Nanobody substitutions against acylphosphatase

Target, acylphosphatase: MQLELKRDGKKMVQVKVRIYGSVQGVFFRHSARKEAERLGLTGWVRNSDDGSVEAIAEGSKDKLEEFVAWCKKGPTAAEVEKVQVEWNEADENLERFEIV

Starting nanobody (VHH), numbered sequentially along the chain: DVQLQESGGGLVQAGGSLRLSCAASGSIRDLVIVGWWRQAPGKEREFVARILGYRYTKLADSVKGRFTISIDSAENTLALQMNRLKPEDTAVYYCFAQDLNSYWGQGTQVTVSS

All structures, and all verdicts on whether a substitution helped, harmed or preserved binding, were computed rather than measured.

Trial 1. L to D at position 100, in the binder's CDR3, caused a large predicted loss. Leucine had packed against target K16, R18 and E54, with a backbone hydrogen bond to K16, but the variant could not be placed reliably. Aspartate probably offered too little nonpolar surface for the stems of these charged side chains.

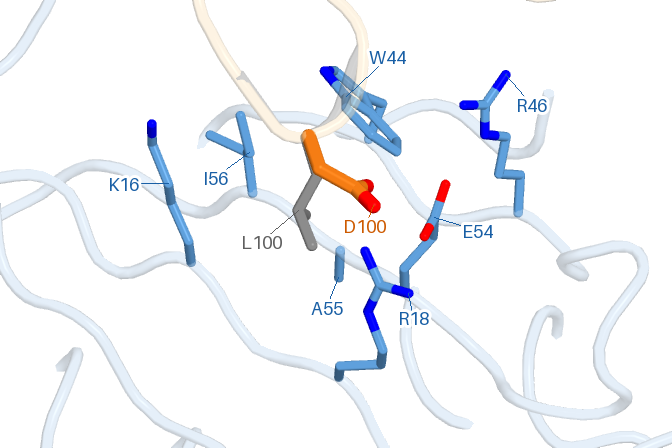
L to D at position 100, laid onto the earlier pose near target K16, R18 and E54, with the old side chain gray, the new one orange and target residues blue. The close-ups each come from a single predicted structure, whose polar contacts are dashed; only those that persist from model to model count as bonds in the text.

Trial 2. Y to G at position 54 and Y to I at position 56, both in CDR2, gave a better predicted binder, which became the running best. Neither position touched the target consistently, before or after. Binder L52 gained packing on target V100, while binder R50 lost its hydrogen bond to the target N93 backbone and binder L100 its packing on target K16. These contacts did not clearly explain the gain.

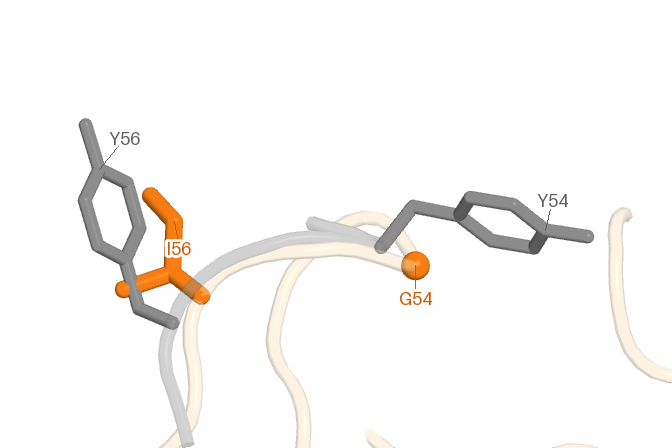
Y to G at position 54 and Y to I at position 56, with no target residue near enough to draw.

Trial 3. L to W at position 100 left computed binding about the same, and leucine stayed. Tryptophan kept the backbone bond to target K16 and extended the packing from E54 to K16, V17, R18 and E86; binder R50 regained its bond to target N93. The site apparently had room for a large hydrophobic ring but did not reward it.

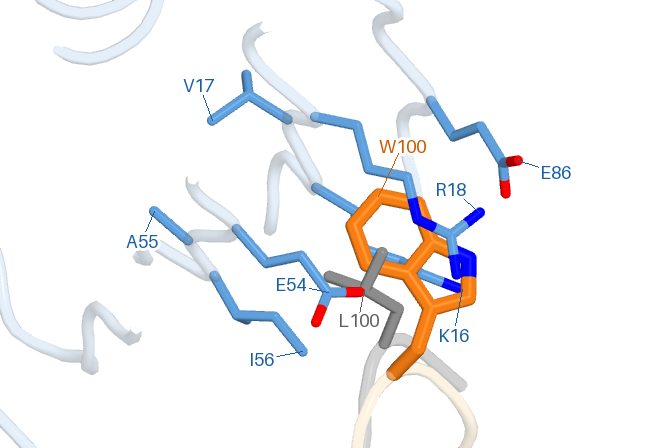
L to W at position 100, with target K16, V17, R18, E54 and E86.

Trial 4. With D to Q at position 99 and N to W at position 101, computed binding went down sharply. Position 99 only grazed the target either way. Position 101 traded a hydrogen bond to target K16 for packing on K16 and E86. Binder L100 shifted its packing from target E54 to K16, and binder R50 left target L94. The lost bond and disturbed packing may have outweighed the new contacts.

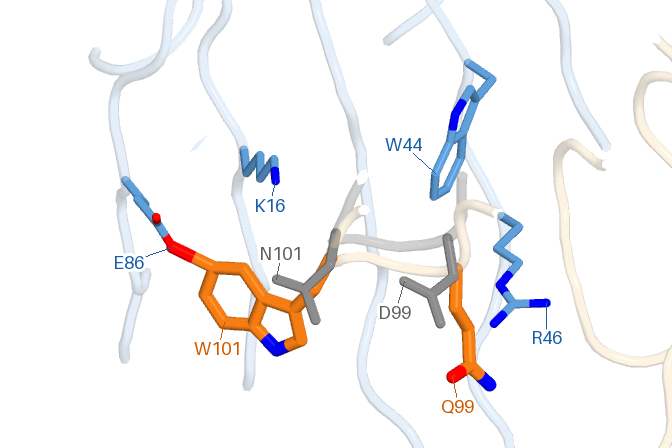
D to Q at position 99 and N to W at position 101, with target K16, W44, R46 and E86.

Trial 5. Q to G at position 98, in CDR3, made a far poorer predicted binder. Glutamine had hydrogen-bonded to target W44 and D91 and rested against target I56. Glycine had no side chain to supply these contacts, which plausibly explained why no dependable complex emerged.

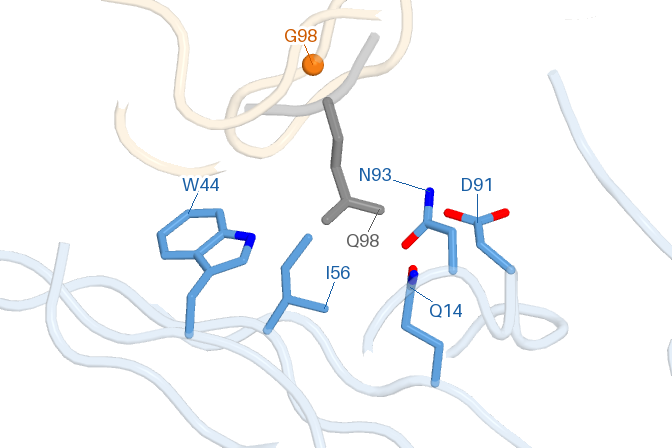
Q to G at position 98, with target W44, I56 and D91.

Trial 6. Q to H at position 98 underperformed badly in silico, leaving the binder's placement uncertain. Histidine can form hydrogen bonds, but its rigid ring may have been unable to meet target W44 and D91 as the flexible glutamine had.

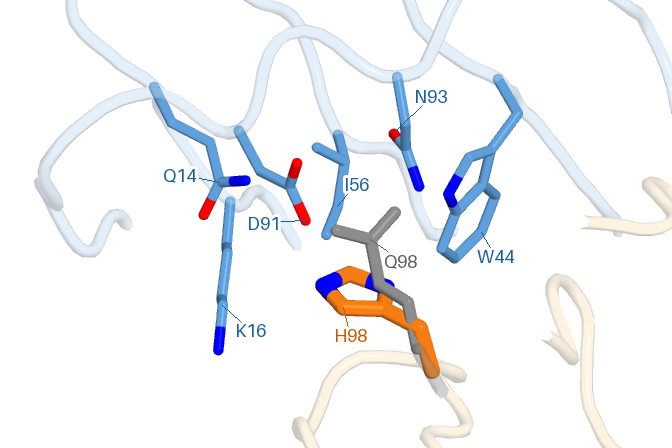
Q to H at position 98, with target K16, W44, I56 and D91.

Trial 7. F to W at position 96 and Q to K at position 98 produced a large predicted gain and a new running best. Lysine gave up glutamine's contacts and instead packed and formed salt bridges with target D91 and E92. Tryptophan only brushed those residues, whereas phenylalanine had packed on target N93. Binder I33, I56 and L100 gained contacts with target E92, E98 and W44, respectively. A positive charge beside an acidic loop was a plausible cause, though neither substitution was tested alone.

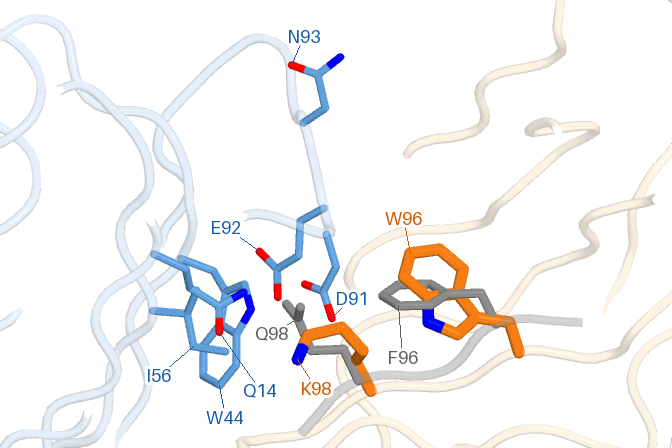
F to W at position 96 and Q to K at position 98, with target W44, D91, E92 and N93.

Trial 8. S to G at position 102, in CDR3, outperformed the running best in silico and replaced it. Serine's hydrogen bond to target D91 disappeared, and binder K98 stopped packing on D91 while keeping the salt bridge. The contacts did not account for the improvement, although glycine may have let the loop settle more comfortably.

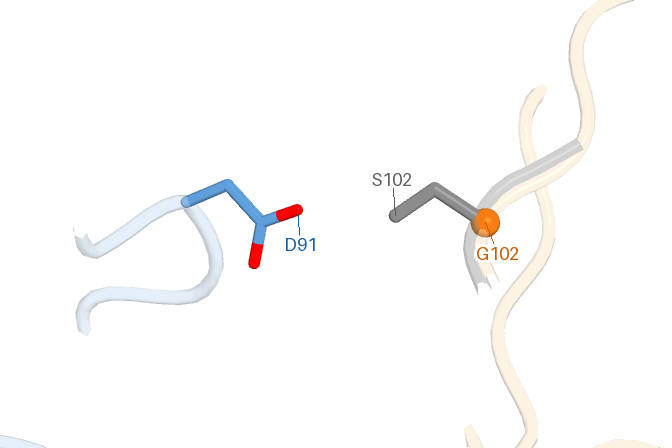
S to G at position 102, with target D91.

Trial 9. G to K at position 53, in CDR2, was expected to reduce affinity. Lysine packed on target V100, which glycine had scarcely reached, and binder L100 picked up target K16. However, binder L52 lost target V100 and binder I56 lost target E98, suggesting that the added side chain displaced useful neighbours.

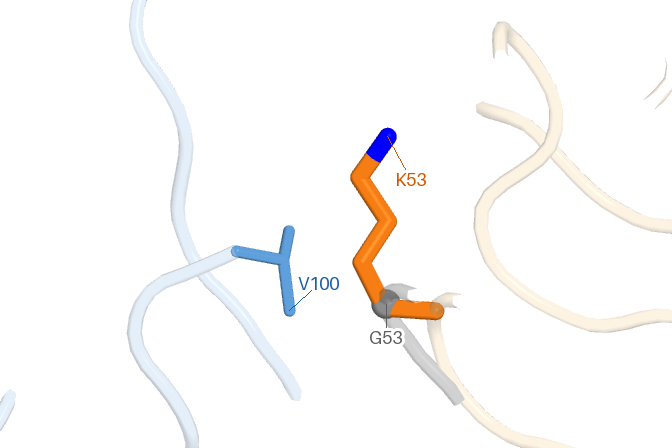
G to K at position 53, with target V100.

Trial 10. I to F at position 33, in CDR1, brought a steep predicted loss. Isoleucine had fitted against target E92 and L94, and no trustworthy arrangement was found with phenylalanine. Both are hydrophobic, so the ring's size or shape was the likelier problem.

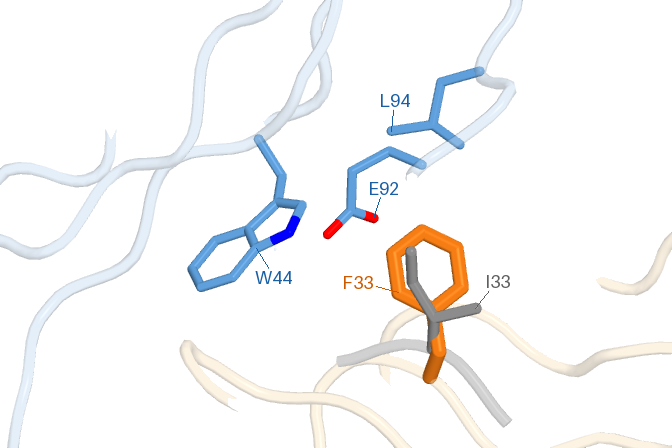
I to F at position 33, with target W44, E92 and L94.

Trial 11. Computed binding fell heavily with L to H at position 100. Leucine by now lay against target R18, W44, E54 and I56, whereas the histidine variant had no well-defined placement. Since tryptophan had been tolerated earlier, polarity seemed more to blame than bulk.

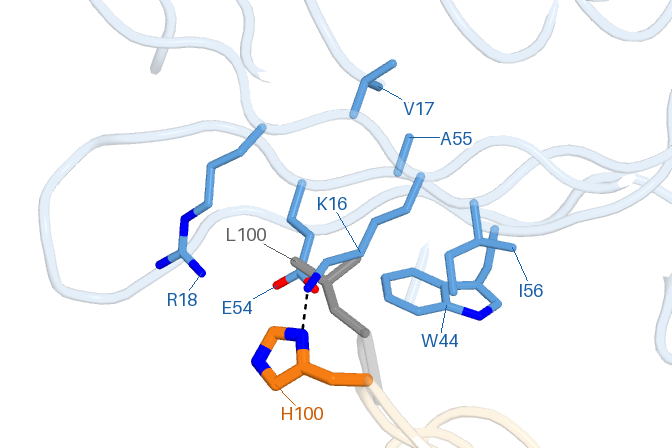
L to H at position 100, with target R18, W44, E54 and I56.

Trial 12. V to L at position 32 and I to V at position 33 yielded a much poorer predicted binder, with an unresolved binding mode. Binder V32 had packed on target W44, R46 and V100, and binder I33 on target E92 and L94. Each substitution added or removed just one carbon, hinting at a close fit for at least one of these CDR1 residues.

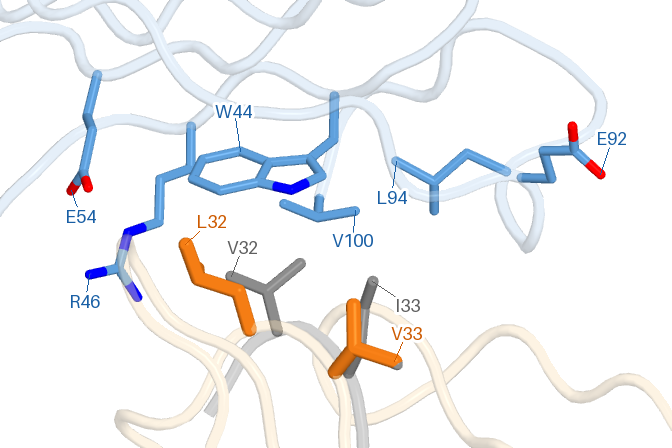
V to L at position 32 and I to V at position 33, with target W44, R46, E92, L94 and V100.

Trial 13. I to M at position 33 and L to N at position 100 were expected to reduce affinity greatly, and the modelled complex was unreliable. Methionine removed the branched shape that had met target E92 and L94, while asparagine brought a polar amide to the patch around target W44 and I56. Either could have been responsible.

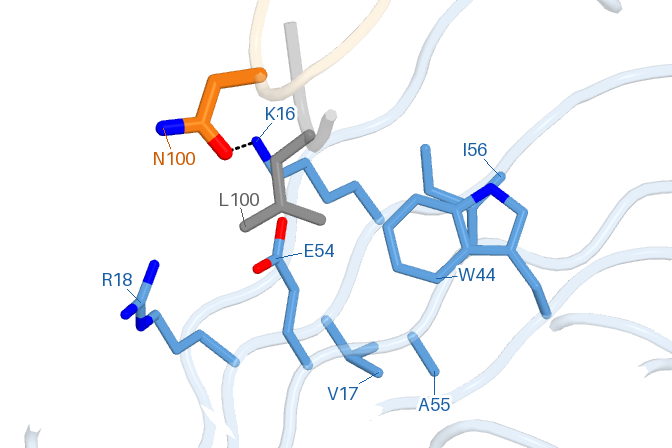
L to N at position 100, with target R18, W44, E54 and I56.

Trial 14. The variant with V to T at position 32 and K to W at position 98 underperformed by a wide margin in silico. It had no credible placement. Threonine introduced a hydroxyl where valine had met target W44, R46 and V100, and tryptophan removed the charge paired with target D91 and E92. Their effects could not be separated.

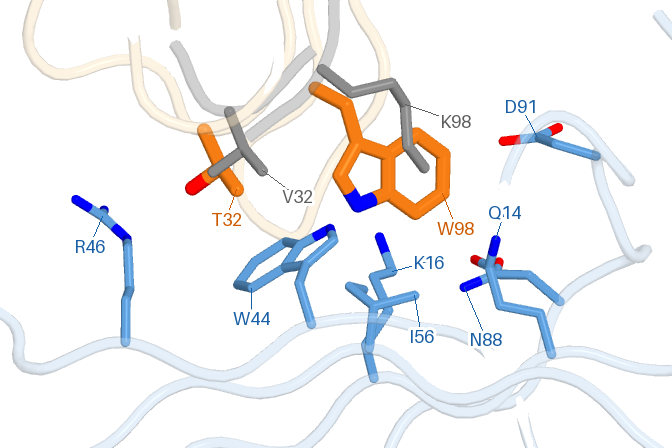
V to T at position 32 and K to W at position 98, with target W44, R46 and D91.

Trial 15. A large predicted loss followed L to E at position 100 and N to Y at position 101, with the binder's orientation left in doubt. Asparagine had by then only skimmed target K16. Glutamate put an acid where leucine had packed on target E54 and its neighbours, echoing the aspartate result, though tyrosine may also have contributed.

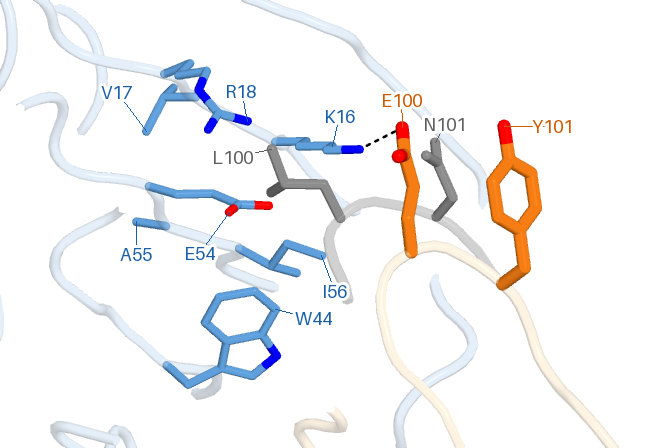
L to E at position 100 and N to Y at position 101, with target K16, R18, W44 and E54.

Trial 16. L to I at position 100 gave a poorer predicted binder. Isoleucine kept the backbone bond to target K16 and the packing on R18, E54 and I56, but exchanged packing on W44 for K16. Binder L52 also lost target V100. Hydrophobicity seemed to preserve the binding mode, while branching nearer the backbone fitted less well.

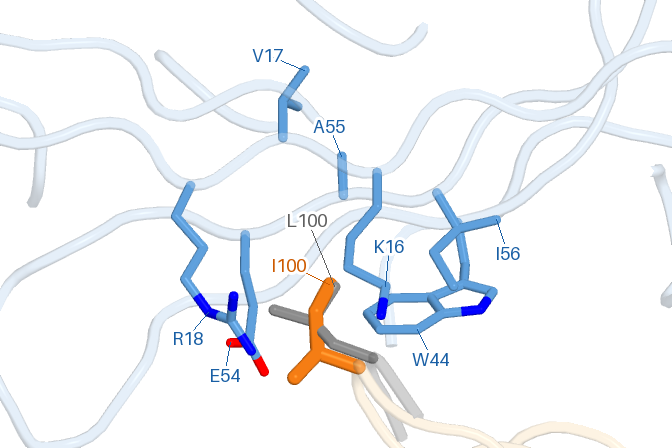
L to I at position 100, with target K16, R18, W44, E54 and I56.

Trial 17. I to L at position 33 and L to G at position 100 sent computed binding far down. The binder shifted: L33 kept target L94 but lost E92, and G100 lost all of leucine's packing, its backbone bonding to target N88 instead of K16. New contacts from binder F47, L52 and D99 apparently could not offset further losses, including the binder D30 bond to target R46 and the binder K98 salt bridge to target E92.

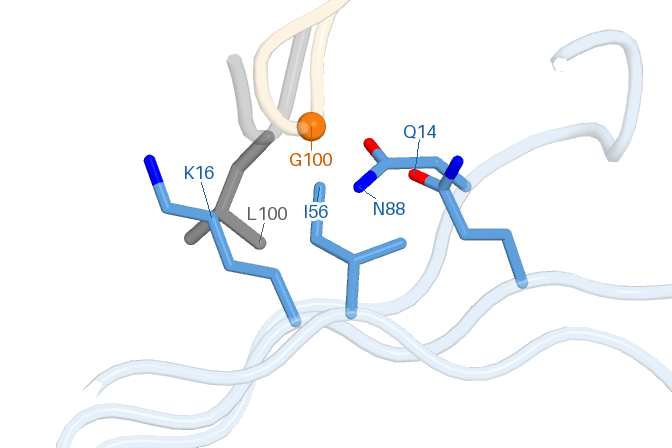
L to G at position 100, with the old binder laid onto the new pose, near target Q14, K16, I56 and N88.

Trial 18. L to H at position 52 and I to N at position 56 led to a severe predicted loss and no convincing complex. Binder L52 had covered target L94, E98 and V100, and binder I56 had leaned on target E98. Making both polar probably weakened this hydrophobic packing, though their shares were unknown.

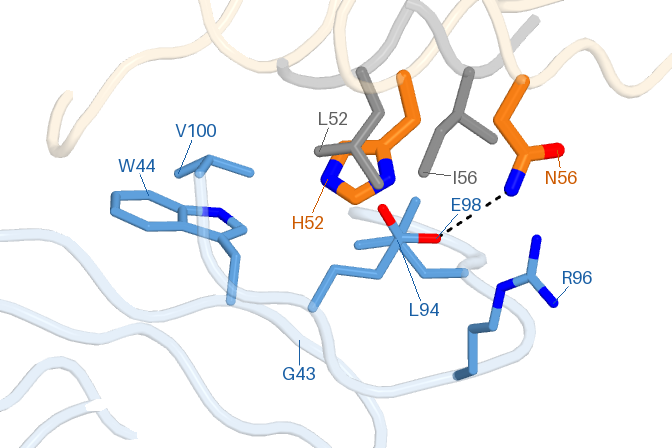
L to H at position 52 and I to N at position 56, with target L94, E98 and V100.

The best design overall came from trial 8 and carried G54, I56, W96, K98 and G102. It was a far better predicted binder than the start, with a confidently modelled interface.

Final sequence: DVQLQESGGGLVQAGGSLRLSCAASGSIRDLVIVGWWRQAPGKEREFVARILGGRITKLADSVKGRFTISIDSAENTLALQMNRLKPEDTAVYYCWAKDLNGYWGQGTQVTVSS

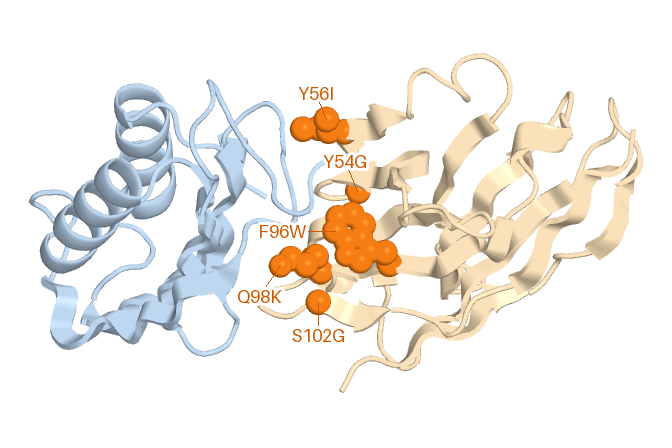
The final complex, with the target pale blue, the binder pale orange and side chains that differ from the start as orange spheres.

For this target, the predictions favored closely fitted hydrophobic side chains surrounded by positive charges. Binder position 100 did best with leucine against target R18, W44, E54 and I56, its backbone bonded to K16. Tryptophan was comparable in an earlier design, and isoleucine was poorer. In CDR1, the favored pair was V32, on target W44, R46 and V100, and I33, on target E92 and L94, beside the backbone bond from binder D30 to target R46. In CDR2, binder L52 and I56 covered the target's C-terminal stretch.

The preferred charges faced the target's acidic residues: binder K98, introduced together with W96, paired with target D91 and E92, binder R50 and K58 with target E95, and binder R55 with target E98. The last three binder positions were never varied. Glycine was favored at binder positions 53 and 102.

The predictions argued against polar or acidic residues at binder position 100, glycine or histidine at 98, and phenylalanine at 33. Paired substitutions also advised caution over reshaping 32 and 33, making 52 and 56 polar, or putting glycine at 100, tryptophan at 98 or aromatic rings at 101. Added contacts alone were a poor guide to predicted binding.